Designing a nanobody against UPF0178 protein EKK64_01225

The target is UPF0178 protein EKK64_01225 from Pseudomonadota, possibly a single domain of it: MKIYIDADACPKPVKEVIFNIARKATHEIVFVTNQFINLPALPNIRLLQVANTLDAADDEIVKLVENGDLVISNDIPLASQAIEKGAEVITTSGKLFTAQNIKQQLAVRDLMTHLRDNLQITSHSKPFSSQDKRNFANAIQKWLSKKQYEYSTLTQVKKFNDGHDI

The starting nanobody, numbered sequentially along its chain, is: QVQLQESGGGLVQAGGSLRLSCAASGRLTEDTVTGWFRQAPGKEREFVAAITWSGSKTNYADSVKGRFTISRDNAKNTVYLQMNSLKPEDTAVYYCAAVDIRSRDGLDSYWGQGTQVTVSS

Modelled complex:
């Protein structure tokens, strides 16, 4: 179970949260980018450098991602493809993309495209805030705790399985 | 947070008219755009029309231009879709959506449950 980071979209405060998690958890964390970036010297964190071509990082993440993996990205097409492979996606502001909501997010992206093309409305994003950092930290910690809870309560989950509707 | 409720759907003869309503509970801001989408059985959800909070800017899908009109009533916190010259191919579930145009990647969006429109020949 691995965590893939689309590093091109990753604000500095989000990287800080990820580095703190890497110091305390054993999950393999892979930063994917066409640039060289300095990472902490930790055994569970690495850089995967890709070609300097359009969508190379996204294509590599989709190729490598497996069921149960986590992807950190704001790219909706990447998120859609990762979710098709059984991964989950958290945005840098702490939003979780799922199979249930990804089609609505694609429809919103289409709306924003219509707005830019036809109404001359810019979709200039709000500045990254301390609330965004807090939401991201909460979302990724919740995801990690869910996985650890599933393993640590295996006997109780086994008793629960037949009566639990998820 | 914003909740949206569509109404005004129903059965209508080809060539007829309907007016859909999208009432918002909660605060919409000048950064909000409200739009209509529709989904026919077996098809993907498609854009129909959008209007800015001020009402000053509208956009329409090519398939509905000249037949559908989007408008808003700020006093009632409601957006309308007037559908004229309806055709059987307009048959779909119609969804209302509200999007903050400054939201990161459209993440602050809200959707209604949908209202059925059926156009008989």
């Amino acid at each position: 179970m691995k965590i893939y980071i689309d590093a091109d979209a990753c604000p500095k405060p989000v990287k800080e949260v990820i580095f703190n998690i890497a110091r305390k958890a054993t999950h393999e964390i892979v930063f994917v980018t066409n640039q060289f970036i300095n990472l902490p010297a930790l055994p569970n964190i690495r850089l995967l450098q890709v070609a300097n071509t359009l969508d190379a990082a996204d294509d590599e993440i989709v190729k490598l991602v497996e069921n149960g993996d986590l992807v950190i990205s704001n790219d909706i097409p990447l998120a859609s493809q990762a979710i098709e492979k059984g991964a989950e996606v958290i945005t840098t502001s702490g939003k979780l993309f799922t199979a249930q909501n990804i089609k609505q997010q694609l429809a919103v992206r289409d709306l924003m495209t219509h707005l830019r093309d036809n109404l001359q409305i810019t979709s200039h994003s709000k500045p990254f805030s301390s609330q965004d950092k807090r939401n991201f930290a909460n979302a990724i910690q919740k995801w990690l705790s869910k996985k650890q809870y599933e393993y640590s309560t295996l006997t109780q989950v086994k008793k629960f399985n037949d009566g639990h509707d998820i | 947070q914003v909740q949206l409720q569509e109404s005004g759907g129903g059965l209508v003869q080809a060539g007829g008219s309907l007016r859909l309503s999208c009432a918002a509970s909660g605060r919409l801001t000048e950064d909000t755009v409200t739009g209509w989408f529709r989904q026919a059985p077996g098809k993907e959800r498609e854009f129909v029309a959008a209007i800015t909070w001020s009402g000053s800017k509208t956009n329409y899908a090519d398939s509905v231009k000249g037949r559908f009109t989007i408008s808003r009533d700020n006093a009632k916190n409601t957006v309308y879709l007037q559908m004229n010259s309806l055709k059987p191919e307009d048959t779909a579930v119609y969804y209302c959506a509200a999007v903050d145009i400054r939201s990161r990647d459209g993440l602050d969006s809200y959707w209604g449950q949908g209202t059925q429109v059926t156009v008989s020949s």

All structures and binding outcomes described here are computed predictions, and none comes from an experiment.

The first variant makes three substitutions in CDR3, R102D, R104V and D105F, and the modelled interface deteriorates. In the starting design, binder R102 shares a backbone hydrogen bond with target K126, R104 forms a salt bridge with target D132, and D105 makes little contact. The variant has no reliably predicted pose, so the loss cannot be traced to particular contacts. The starting sequence remains the working design.

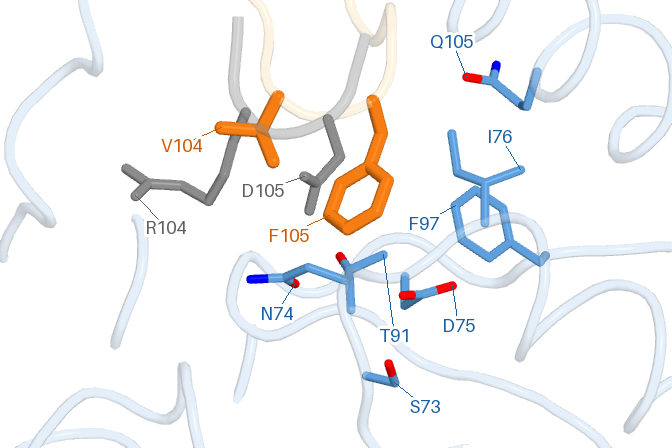
D105F and R104V near target N74, I76, T91 and F97, with old side chains in gray, new ones in orange and target residues in blue. These views use one predicted model apiece and draw its polar contacts as dashes; the text goes by what most predictions agree on, which may be fewer bonds.

With N59D in CDR2 and R102S in CDR3, the modelled interface improves. Binder D59 keeps the asparagine's hydrogen bond to target H114 and adds one to N118, plausibly because a carboxylate accepts hydrogen bonds well. S102 gives up the arginine's hold on target K126, while neighboring binder I101 gains packing against target M112 and a backbone hydrogen bond with H124. Either substitution could be responsible, and both enter the working design.

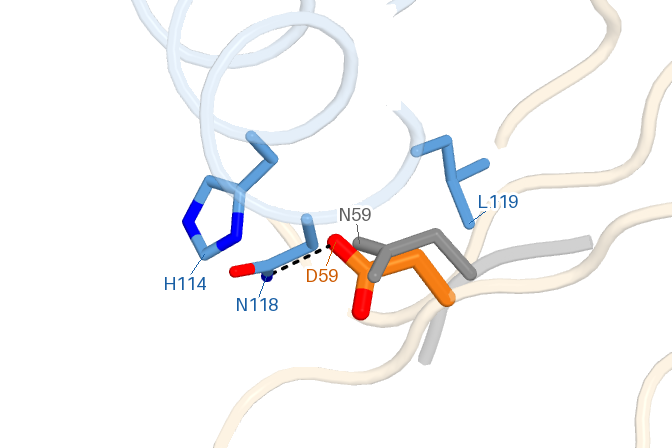
N59D beside target H114, N118 and L119.

The CDR3 pair R104Q and D105S leaves the modelled interface essentially unchanged. Binder Q104 loses the salt bridge to target D132, and S105 hydrogen-bonds to target N74 where the aspartate reached T92 and S93. Either the salt bridge contributes little or the new bond offsets its loss. Neither substitution is kept.

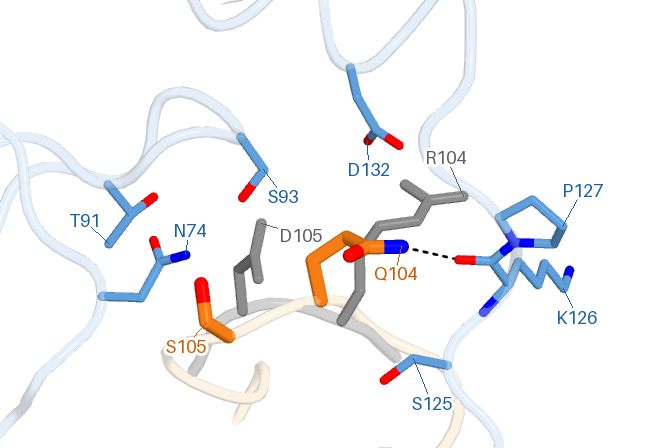
R104Q and D105S with target N74, S93, K126 and D132.

When R104I is combined with S109N, also in CDR3, the modelled interface improves. Binder I104 only grazes the target, again giving up the salt bridge to D132. N109 reaches farther than serine, hydrogen-bonding to target Q105 and packing against V108 on the same helix. Binder L107 also moves from target V108 and M112 to N74, I76 and F97. The gain may come from the amide's new bond or the reseated loop, and both substitutions are carried forward.

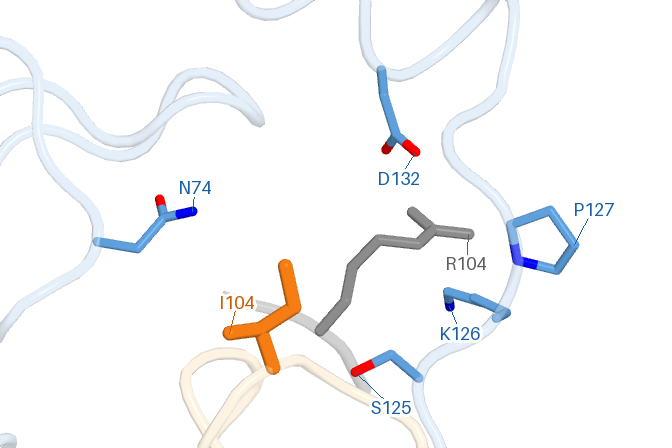
R104I near target N74, S125, K126 and D132.

Next come G106Y and D108R in CDR3, and the modelled interface deteriorates sharply. Binder Y106 adds contacts with target M112 and S123 that glycine could not make. R108 exchanges the aspartate's salt bridge to target K95 for one to D132, and binder D59 loses its bond to target H114. The new contacts evidently do not compensate, perhaps because the loop needs its flexible glycine or its link to K95. The working design stands.

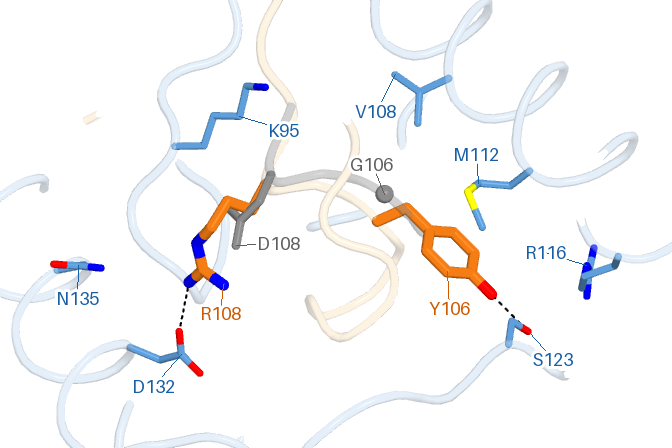
G106Y and D108R with target K95, M112, S123 and D132.

The modelled interface also deteriorates with S102R and G106D in CDR3. Binder S102, which by now shares a backbone hydrogen bond with target K126, becomes an arginine resting against H124. D106 hydrogen-bonds to target S93 and touches K95, but binder L107 loses target N74 and I76. A side chain at 106 may disturb the seating of its neighbor. The pair is dropped.

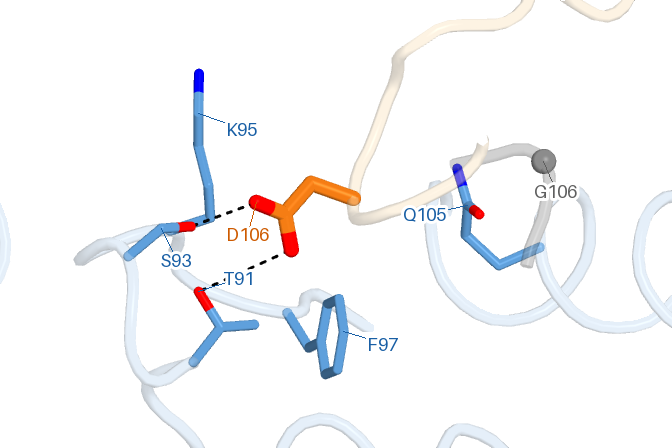
G106D near target T91, S93, K95 and F97, with the old binder laid onto the new pose.

Pairing G106D with V99L, at the start of CDR3, makes the modelled interface deteriorate sharply. Binder L99 retains the valine's packing against target V108 and L111 and adds M112. D106 again bonds to target S93, but now lies close to the like charge of D132, and binder L107 again leaves target N74 and I76. Repulsion and a displaced loop are plausible causes, although the larger leucine may contribute. Neither change is retained.

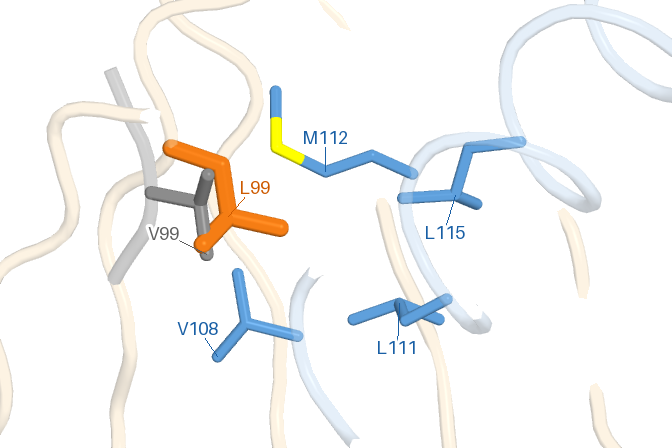
V99L among target V108, L111, M112 and L115.

Under D59N in CDR2 and D108Y in CDR3, the modelled interface deteriorates sharply. Binder N59 still bonds to target H114 but loses N118. Y108 cannot replace the salt bridge to target K95 and scarcely meets the surface. Two carboxylates with specific partners disappear together, so their separate worth is unclear. The working design keeps both aspartates.

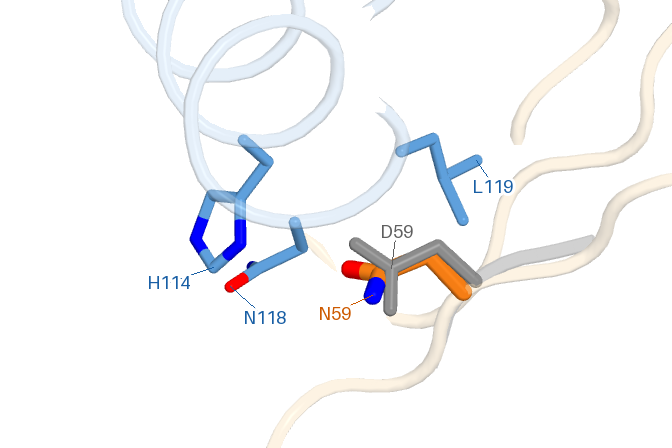
D59N beside target H114, N118 and L119.

A variant carrying K57S and D59I in CDR2 and L107F in CDR3 sees the modelled interface deteriorate. Binder S57 loses the lysine's hydrogen bond to the backbone of target L119 and its packing against I121. I59 touches target H114, L115 and L119, but its side chain cannot hydrogen-bond. F107 keeps target F97 and trades N74 and I76 for T91, K95 and Q105. The lost CDR2 bonds could explain the result, leaving the phenylalanine's effect unresolved. None of the three is kept.

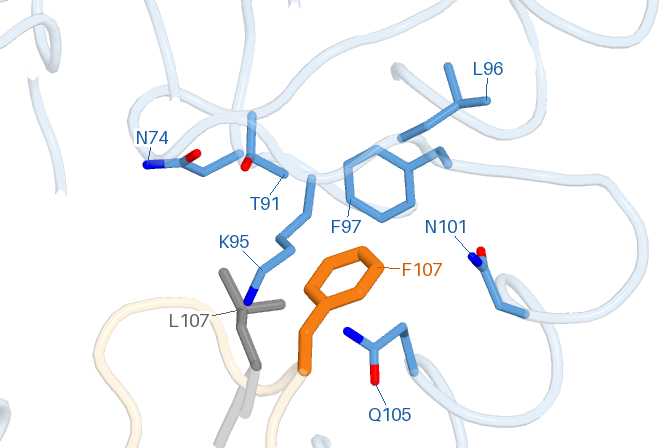
L107F near target N74, T91, K95, F97 and Q105.

With T58Y in CDR2 and I101L in CDR3, the modelled interface improves. Binder residue 58 only brushes target L119 before and after, so its contacts explain little. L101 keeps the packing against target M112, adds I121 and makes a backbone hydrogen bond with H124. Leucine branches farther from the backbone than isoleucine, which may suit this nonpolar patch. Both substitutions join the working design.

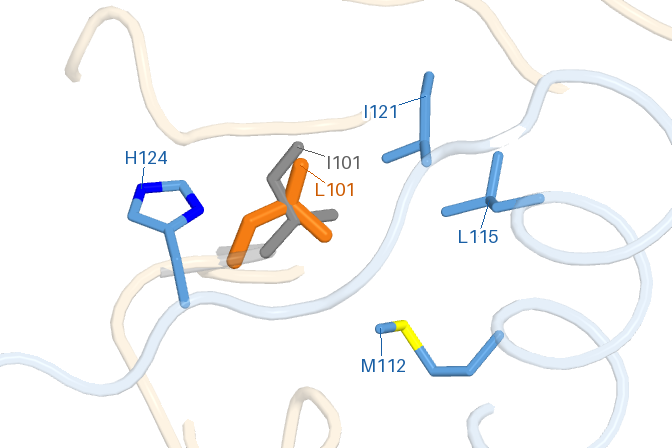
I101L with target M112, L115, I121 and H124.

D59N in CDR2 and G106Y in CDR3 are then tried together, and the modelled interface deteriorates sharply. Binder N59 loses the hydrogen bonds to target H114 and N118. Y106 packs against target M112 and bonds to R116, but binder K57 comes away from target L119 and I121, and binder L101 loses its backbone bond with target H124. Both loops appear less well seated, and the variant is set aside.

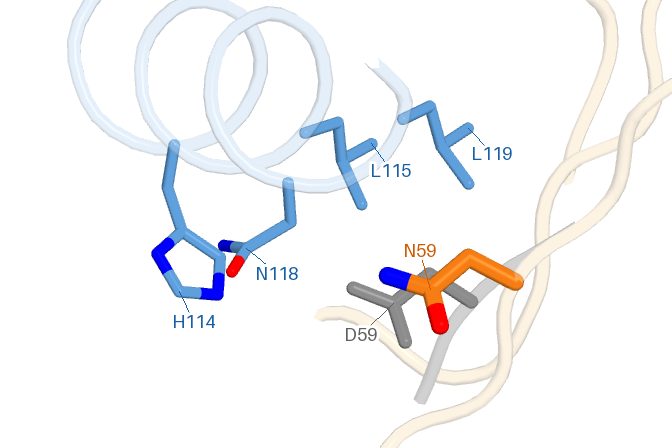
D59N near target H114, L115, N118 and L119.

The modelled interface deteriorates when CDR3 receives L101F and L107H. Binder F101 still covers target M112 and I121, but its backbone bonds to S123 instead of H124. H107 keeps the leucine's neighbors, target N74, I76 and F97, and adds a bond to the N74 backbone. The contacts show no obvious loss, though the bulkier ring at 101 or the more polar one at 107 may fit less well. Both leucines stay.

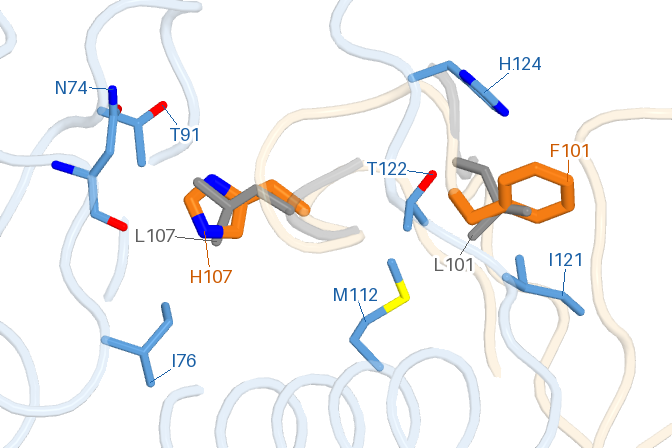
L107H and L101F with target N74, I76, M112, I121 and H124.

S102D and L107K put two charges into CDR3, and the modelled interface deteriorates sharply. Binder D102 retains a backbone bond to target K126 and adds a salt bridge to it. K107, however, abandons target N74, I76 and F97 and lies against K95. Losing nonpolar packing probably costs more than the salt bridge returns. The working design is unchanged.

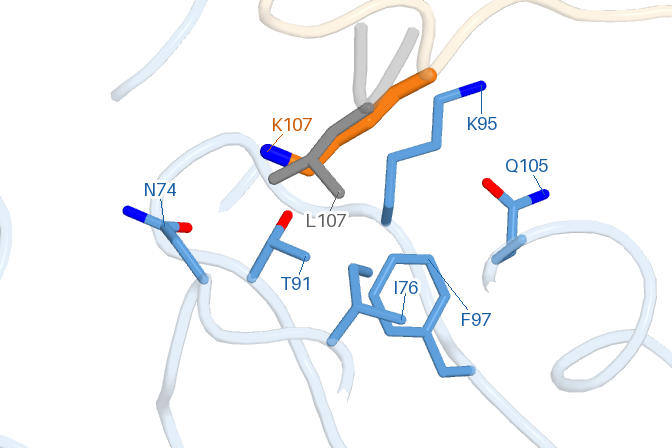
L107K near target N74, I76, K95 and F97.

Restoring two starting residues through Y58T in CDR2 and S102R in CDR3 makes the modelled interface deteriorate. Binder T58, like the tyrosine, hardly touches target L119. R102 preserves the backbone bond with target K126 and adds packing against H124. These contacts do not account for the decline, and Y58 and S102 are retained.

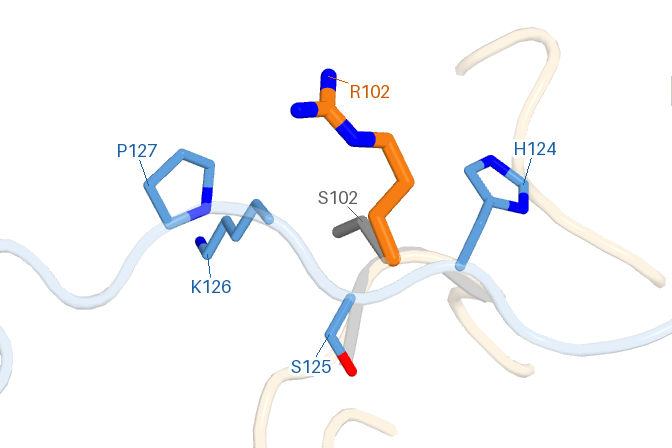
S102R beside target H124, S125 and K126.

With the conservative CDR3 substitutions S102T and S103A, the modelled interface deteriorates. Binder T102 packs against target K126 but loses the backbone bond to it. A103 gains a backbone bond to target S125, which the serine barely reached. Binder I104 and L107 both lose target N74, suggesting that even small changes here can shift the loop. Both serines remain.

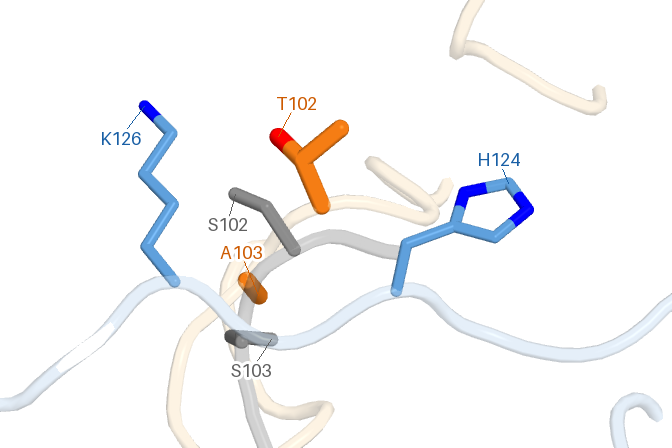
S102T and S103A near target H124 and K126.

Three CDR3 substitutions, I104L, D105N and L107F, follow, and the modelled interface improves. Binder L104 packs against target N74 as the isoleucine did, while N105 loses a backbone bond to target S123 and makes only light contact. F107 keeps target N74, I76 and F97 and extends to T91. Its broad nonpolar ring may fill this site better, offsetting the loss of contacts between binder L101 and target I121 and between binder S102 and target K126. Its contribution is not isolated, and all three pass into the working design.

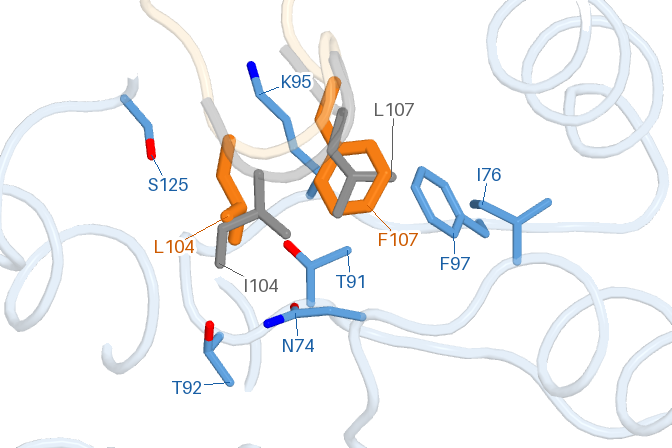
L107F and I104L with target N74, I76, T91 and F97.

On introducing L101I and F107T in CDR3, the modelled interface deteriorates sharply. Binder I101 keeps target M112, but its backbone bond moves from H124 to S123. The small, polar T107 touches only target F97, giving up N74, I76 and T91. The vacated site is a likely cause, and the variant is not adopted.

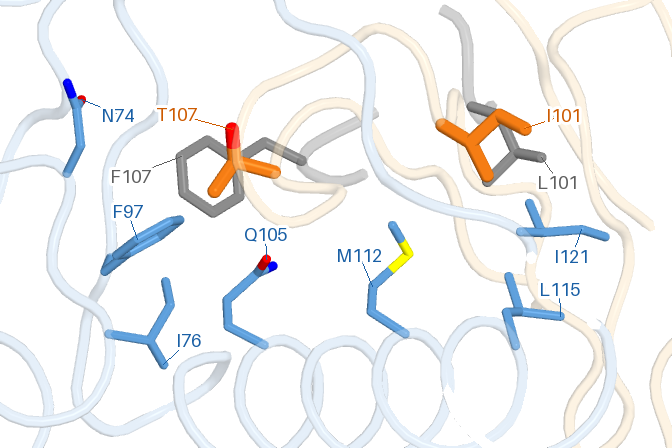
F107T and L101I with target N74, I76, F97 and M112.

The best design overall carries T58Y, N59D, I101L, R102S, R104L, D105N, L107F and S109N. Its modelled interface is confidently predicted and greatly improved over the start: QVQLQESGGGLVQAGGSLRLSCAASGRLTEDTVTGWFRQAPGKEREFVAAITWSGSKYDYADSVKGRFTISRDNAKNTVYLQMNSLKPEDTAVYYCAAVDLSSLNGFDNYWGQGTQVTVSS

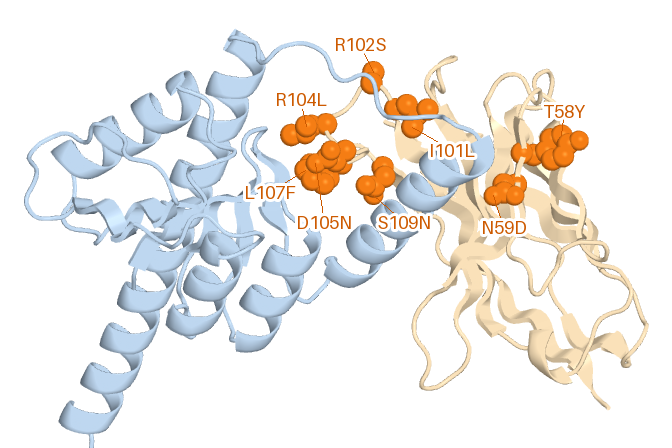
The whole final complex, with the target in pale blue, the binder in pale orange and side chains that differ from the start as orange spheres.

The predictions favor a binder that covers the target's helical face from Q104 to L119 with nonpolar side chains. Binder V33, F37, F47, V99 and W111 provide this cover, though only V99 was varied. In CDR3, they favor leucine at 101, against target M112 and backbone-bonded to H124, and a large nonpolar residue at 107, best phenylalanine, against target N74, I76, T91 and F97. Binder position 104 can be aliphatic, with no need for a salt bridge.

The favored polar contacts join binder K57 to the backbone of target L119, binder D59 to target N118, binder D108 to target K95 and binder N109 to target Q105. Binder D31, never varied, also bonds to target H124. Since every variant changes several residues, these preferences remain inferences. The predictions argue against replacing binder G106 or S102, removing the carboxylates at 59 and 108, or putting a small, polar or charged residue at 107, even when the change brings new contacts.